# Reshaping a minibinder for a clostridial glycerol dehydrogenase

A glutamate juts from a loop beside helices rich in leucine and isoleucine, marking this site on glycerol dehydrogenase from Clostridium sp. The starting binder, a 78-residue miniprotein, met the site mainly through three strands. All structures and binding effects described here were computed, not measured in a laboratory.

Target sequence: MAGTSRPCSGSEHMISHSIDYILGGRAPHGIQVALGTIISLMLYKEDYSVIIDIYKRLEISLPKLTREEFLRVMDYAPETRKGRYTIFDTIDDKKVYEDIYEELSHMGIF

Starting binder: NPPNELRTWRVIAIALARGKRPGSVVGVAIDRRVRLATRAEAYRVGRRLAREARREVAREARRKGGFSFDSDQVIISQ

## Trial 1: Position 74

The first replacement was V to I at position 74, in the binder's third strand, where valine grazed target G30. It was predicted to leave binding about as it was, and was not kept. Isoleucine brushed target G3 as well as G30, but such glancing contacts probably buried little surface.

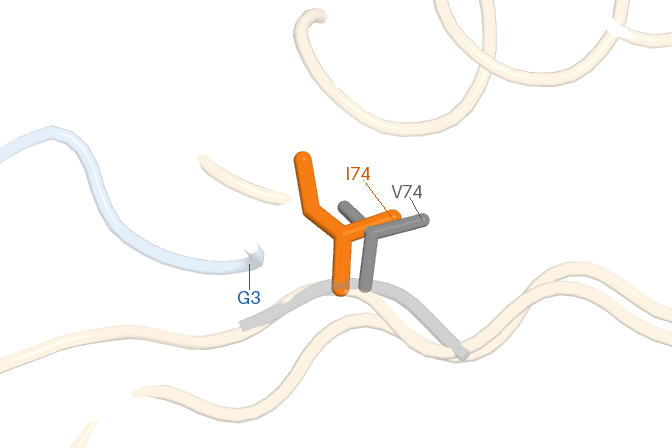
V to I at position 74 beside target G3, with the old side chain gray, the new one orange and target residues blue. These views use one predicted model apiece and draw its polar contacts as dashes; a bond that most other predictions lack is treated as absent in the text.

## Trial 2: Positions 16 and 23

This trial paired L to W at position 16 with G to F at position 23. Binder L16, in the first strand, rested on target I51, while the backbone of loop residue G23 hydrogen-bonded to target E46. The variant was expected to bind far worse and was dropped. No reliable bound arrangement emerged. Either aromatic ring might have crowded the interface.

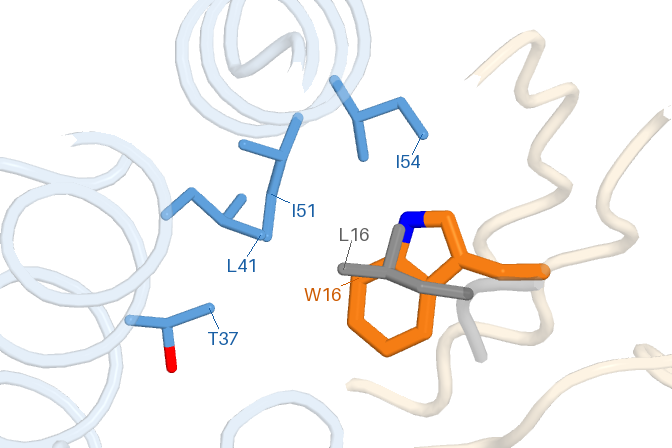
L to W at position 16, with target T37, L41, I51 and I54.

## Trial 3: Position 27

Next came G to A at position 27, where the second strand passed lightly over target V50 and I54. The replacement was predicted to benefit binding, and the variant became the best design so far.

Alanine still only skimmed those residues. Elsewhere, binder R18 gained packing on target Y44, binder S24 a backbone hydrogen bond to target E46, and binder I75 packing on target G30, while binder I14 lost its packing on target I54. Alanine is less flexible than glycine and may have steadied the strand.

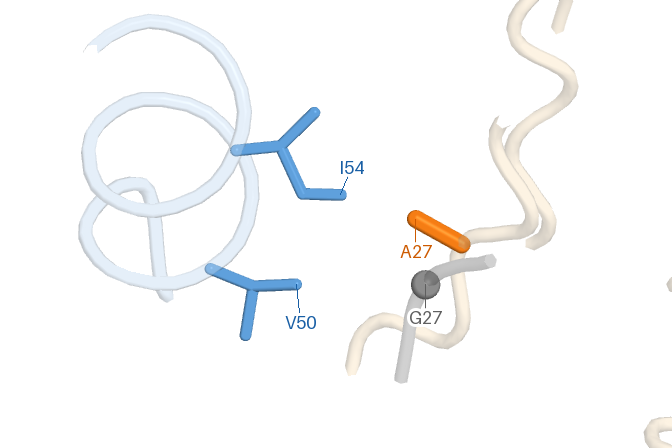
G to A at position 27, with target V50 and I54.

## Trial 4: Positions 10 and 25

R to M at position 10 was combined with V to L at position 25. First-strand R10 hydrogen-bonded to the backbone of target L58, and second-strand V25 lay against target D47. In the modelling, this looked like a major downgrade, and it was discarded. The binder found no convincing placement, so neither replacement could be singled out.

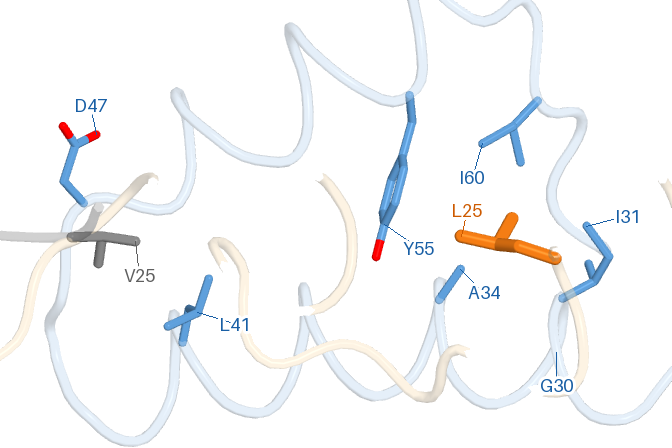
V to L at position 25, overlaid on the earlier pose, with target G30, I31, A34, L41, D47, Y55 and I60.

## Trial 5: Position 10

R to M at position 10 was then tried alone, replacing the arginine that reached the backbone of target L58. It sharply weakened predicted binding and was rejected.

The binder shifted, bringing M10 against target Y44. Binder Q73 lost its packing on target Y55, and binder I75 on target G30. Methionine's side chain cannot donate a hydrogen bond, so arginine's bond had probably helped hold the strands in place. This loss could also account for trial 4.

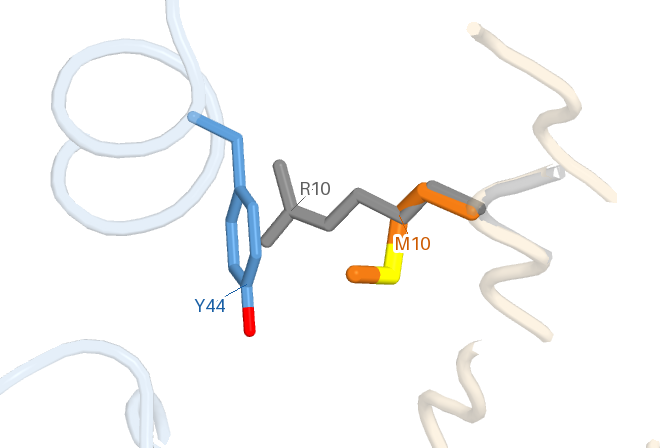
R to M at position 10, with the old binder overlaid on the new pose, beside target Y44.

## Trial 6: Positions 18 and 29

The replacements were R to M at position 18 and A to M at position 29. First-strand R18 formed a salt bridge with target E46 and packed against target L41, Y44 and E46, though it sat near the similarly charged target R6. Second-strand A29 grazed target I54 and L58. The computed result was much poorer binding, so both were dropped.

M18 kept the packing without the salt bridge, and M29 pressed on I54 and L58. Binder L16 and F69 also gained packing, but binder I12 left target I60, and binder G23 and S24 lost their backbone bonds to E46. Extra nonpolar contact apparently could not repay these losses, although the two replacements were not separated.

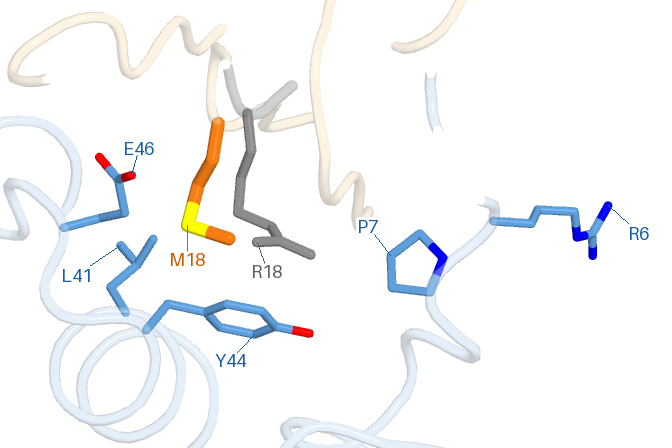
R to M at position 18, with target R6, P7, L41, Y44 and E46.

## Trial 7: Positions 29 and 64

A to P at position 29 came with K to R at position 64. Binder A29 lightly touched target I54 and L58, while helical K64 had no lasting target contact. Together they were predicted to help binding, giving a new best design so far.

P29 settled against I54, binder L16 gained packing on target L41, and R64 still made no stable contact. Proline's compact ring may have supplied both nonpolar surface and rigidity, but the gain could be credited only to the pair.

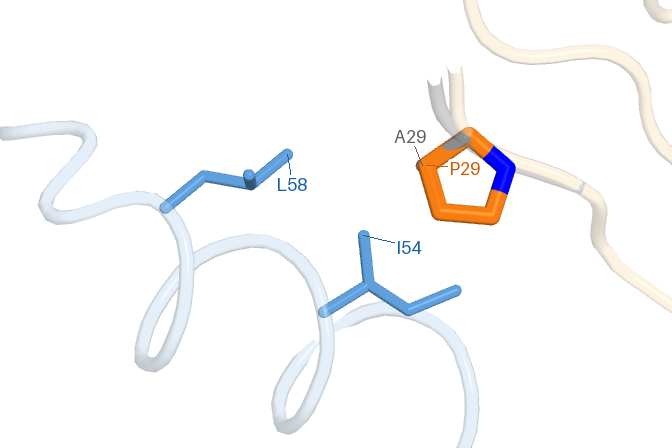
A to P at position 29, with target I54 and L58.

## Trial 8: Position 20

K to L at position 20 altered a loop residue that brushed target R6. The modelled effect was a wash, and lysine stayed. Leucine touched R6 just as faintly, suggesting that this positive charge had been too peripheral to matter.

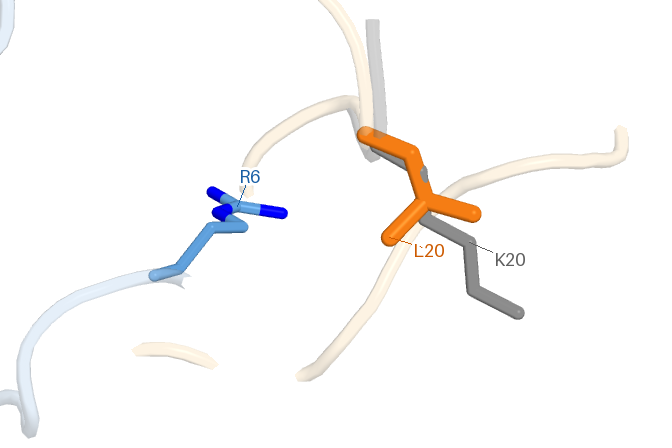
K to L at position 20, with target R6.

## Trial 9: Positions 23 and 72

G to D at position 23 accompanied D to N at position 72. Binder G23 made its backbone bond to target E46, and third-strand D72 grazed target H13. The pair weakened predicted binding and was set aside.

Both contacts survived, so they did not explain the decline. Aspartate may have been unwelcome near the acidic target E46 and D47, or the loop may have needed glycine's flexibility.

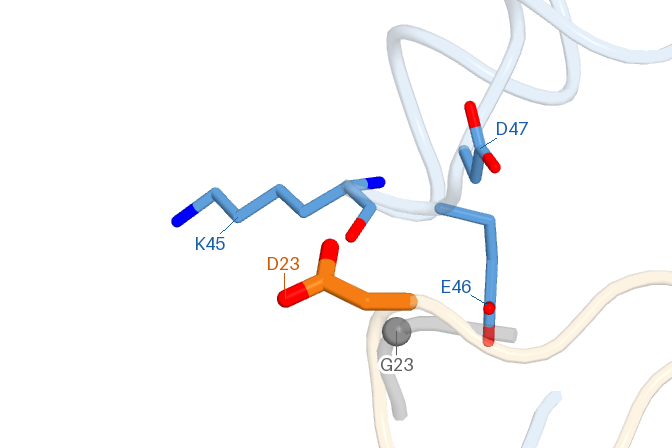
G to D at position 23, with target K45, E46 and D47.

## Trial 10: Positions 12 and 14

The first strand received I to E at position 12 and I to G at position 14. Binder I12 nestled against target L58 and I60, and binder I14 against target Y55. This variant was expected to bind far worse and went no further. Its position on the target was uncertain. Putting a charge against a nonpolar patch while deleting a neighboring side chain plausibly dismantled the hydrophobic contact.

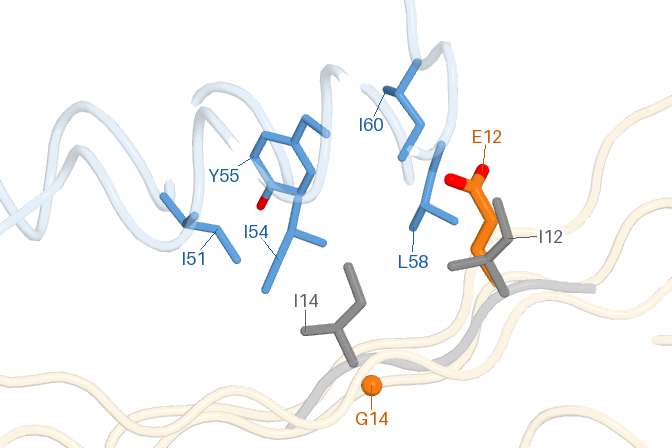
I to E at position 12 and I to G at position 14, overlaid on the earlier pose, with target I51, I54, Y55, L58 and I60.

## Trial 11: Position 25

V to M at position 25 lengthened a side chain that by now only skimmed target L41, E46, D47 and V50. It was predicted to be detrimental, so valine remained.

M25 packed on L41, while binder L16 and R18 lost their hold there. Binder I14 and L16 gained packing on target I51, and binder F69 on target R6. Methionine seemed to displace its neighbors rather than fill an empty space.

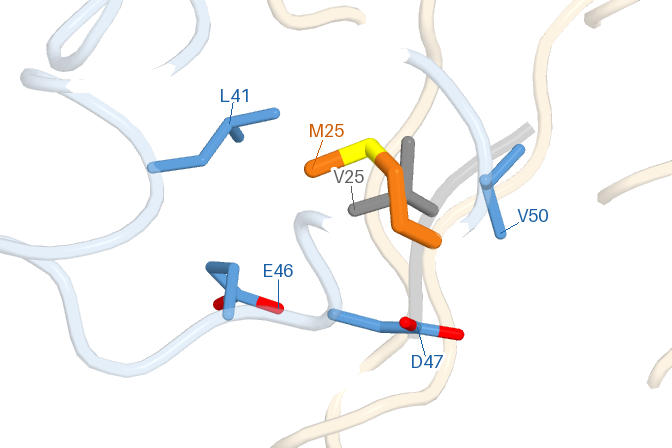
V to M at position 25, with target L41, E46, D47 and V50.

## Trial 12: Position 72

D to S at position 72 revisited the aspartate that grazed target H13. Computationally it made little difference, and it was not adopted. Serine kept the same faint contact. The charge thus seemed dispensable, which pointed toward position 23 in trial 9 without proving it responsible.

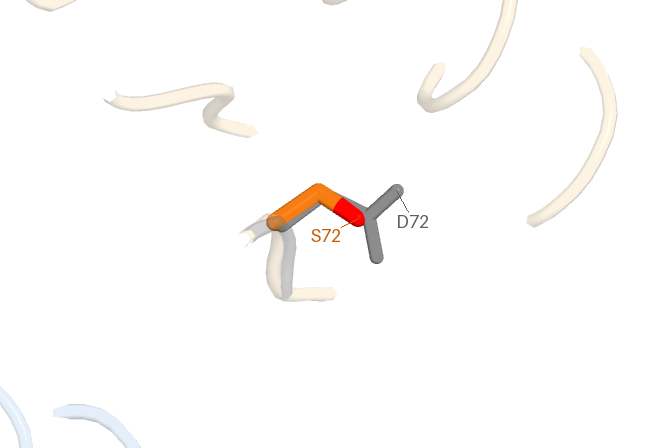
D to S at position 72, with no target residue near enough to draw.

## Trial 13: Positions 39 and 71

R to F at position 39 was paired with S to N at position 71. Helical R39 brushed target P28, and third-strand S71 brushed target E12. Predicted binding stayed about level, and neither was kept. F39 had no persistent contact, N71 leaned on E12, and binder L16 gained packing on target I51. These shifts were perhaps too minor to count, or offset one another.

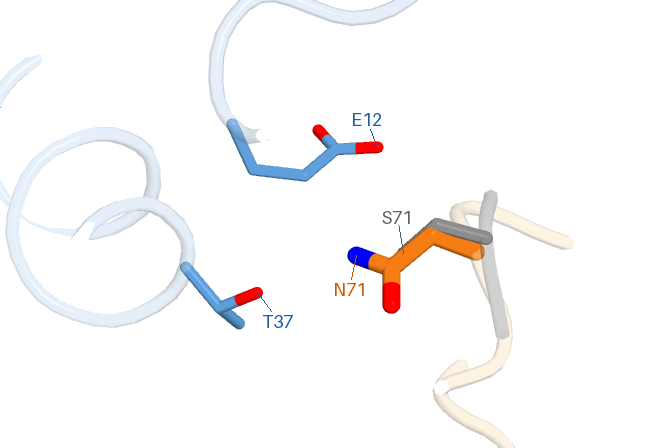
S to N at position 71, with target E12 and T37.

## Trial 14: Positions 12 and 23

I to Y at position 12 came with G to R at position 23. Binder I12 sat on target L58 and I60, and binder G23 bonded through its backbone to target E46. The variant was expected to bind much more weakly and was discarded. It yielded no trustworthy complex. Arginine might have complemented E46 in charge, but either larger side chain could have been too bulky.

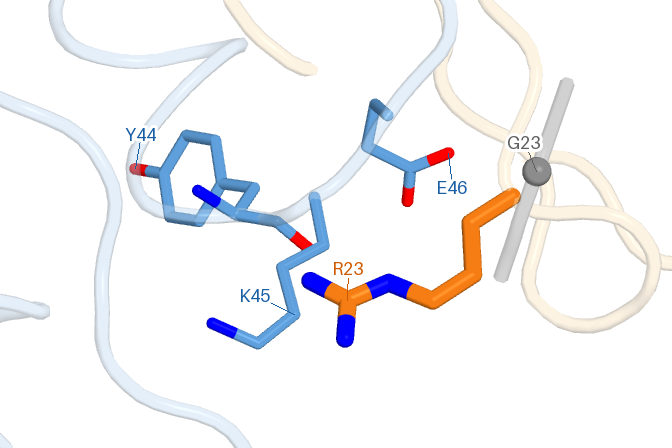
G to R at position 23, overlaid on the earlier pose, with target Y44, K45 and E46.

## Trial 15: Position 12

I to V at position 12 trimmed one carbon from the side chain resting on target L58 and I60. The prediction was neutral, and isoleucine was retained. Valine touched both residues only lightly, suggesting that a branched, nonpolar side chain sufficed even with a looser fit.

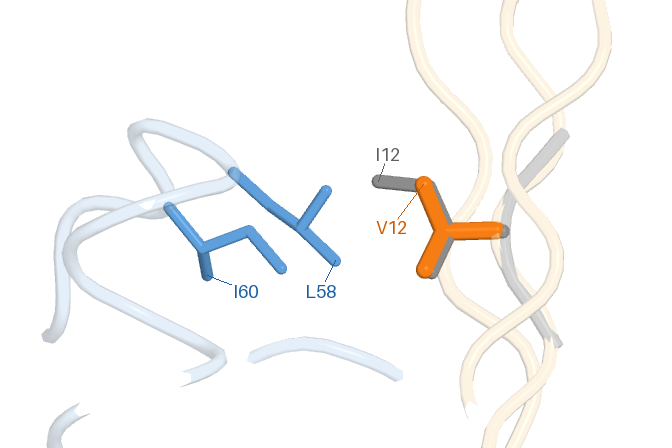
I to V at position 12, with target L58 and I60.

## Trial 16: Positions 29 and 31

The second strand received P to I at position 29 and D to I at position 31. Binder P29 lay on target I54, and binder D31 on target L58. In the modelling, this was a severe downgrade, and it was rejected. No dependable binding arrangement appeared. Although isoleucine matched this patch chemically, either replacement may have spoiled the fit or the strand's shape.

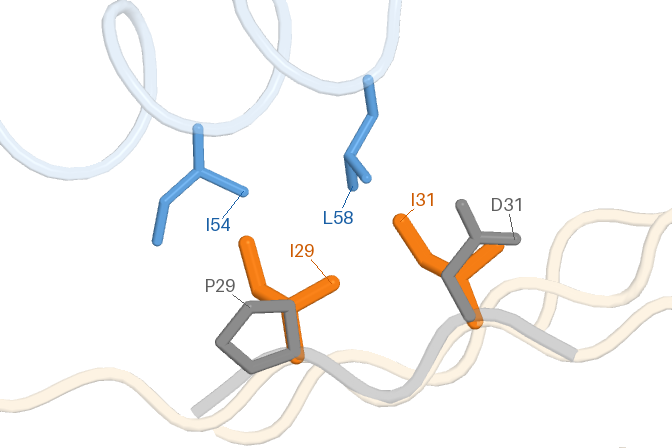
P to I at position 29 and D to I at position 31, overlaid on the earlier pose, with target I54 and L58.

## The resulting design

The best design overall came from trial 7 and carried G to A at position 27, A to P at position 29 and K to R at position 64. It was predicted to bind far better than the start, with a confidently modelled interface.

Final binder: NPPNELRTWRVIAIALARGKRPGSVVAVPIDRRVRLATRAEAYRVGRRLAREARREVAREARRRGGFSFDSDQVIISQ

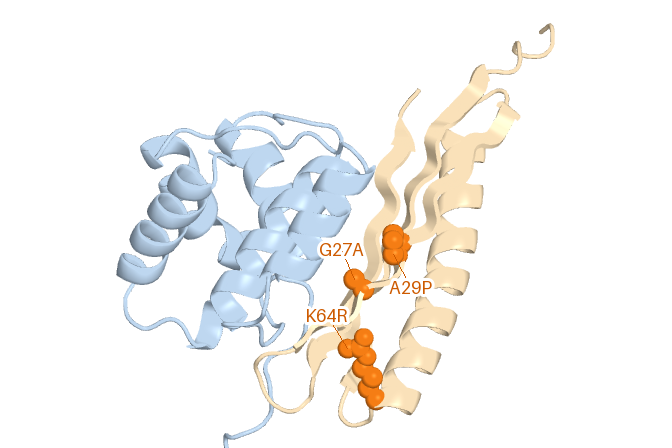
The final complex, with the target pale blue, the binder pale orange and side chains that differ from the start as orange spheres.

## What this target wants

The predictions favored a nonpolar center held by polar contacts at its edges. At one edge, binder R10 donated a hydrogen bond to the backbone of target L58. At the other, binder R18 paired with target E46, supported by backbone bonds from binder G23 and S24.

Between them, aliphatic side chains carried the packing: binder I12, with valine tolerated, on target L58 and I60; binder I14 on target Y55; binder L16 on target L41; and binder I75 on target G30, I31 and I60. Binder Q73 added hydrogen bonds to target T37 and Y55. Along the second strand, the predictions favored compact residues, namely V25, A27 and P29, with D31 resting on target L58.

They argued against removing R10 or lengthening V25. Variants replacing binder L16, R18, G23 or D31, or making positions 12 and 14 polar or empty, also fared poorly, though always with two replacements at once. Changes at binder positions 20, 39, 71, 72 and 74 offered little predicted benefit.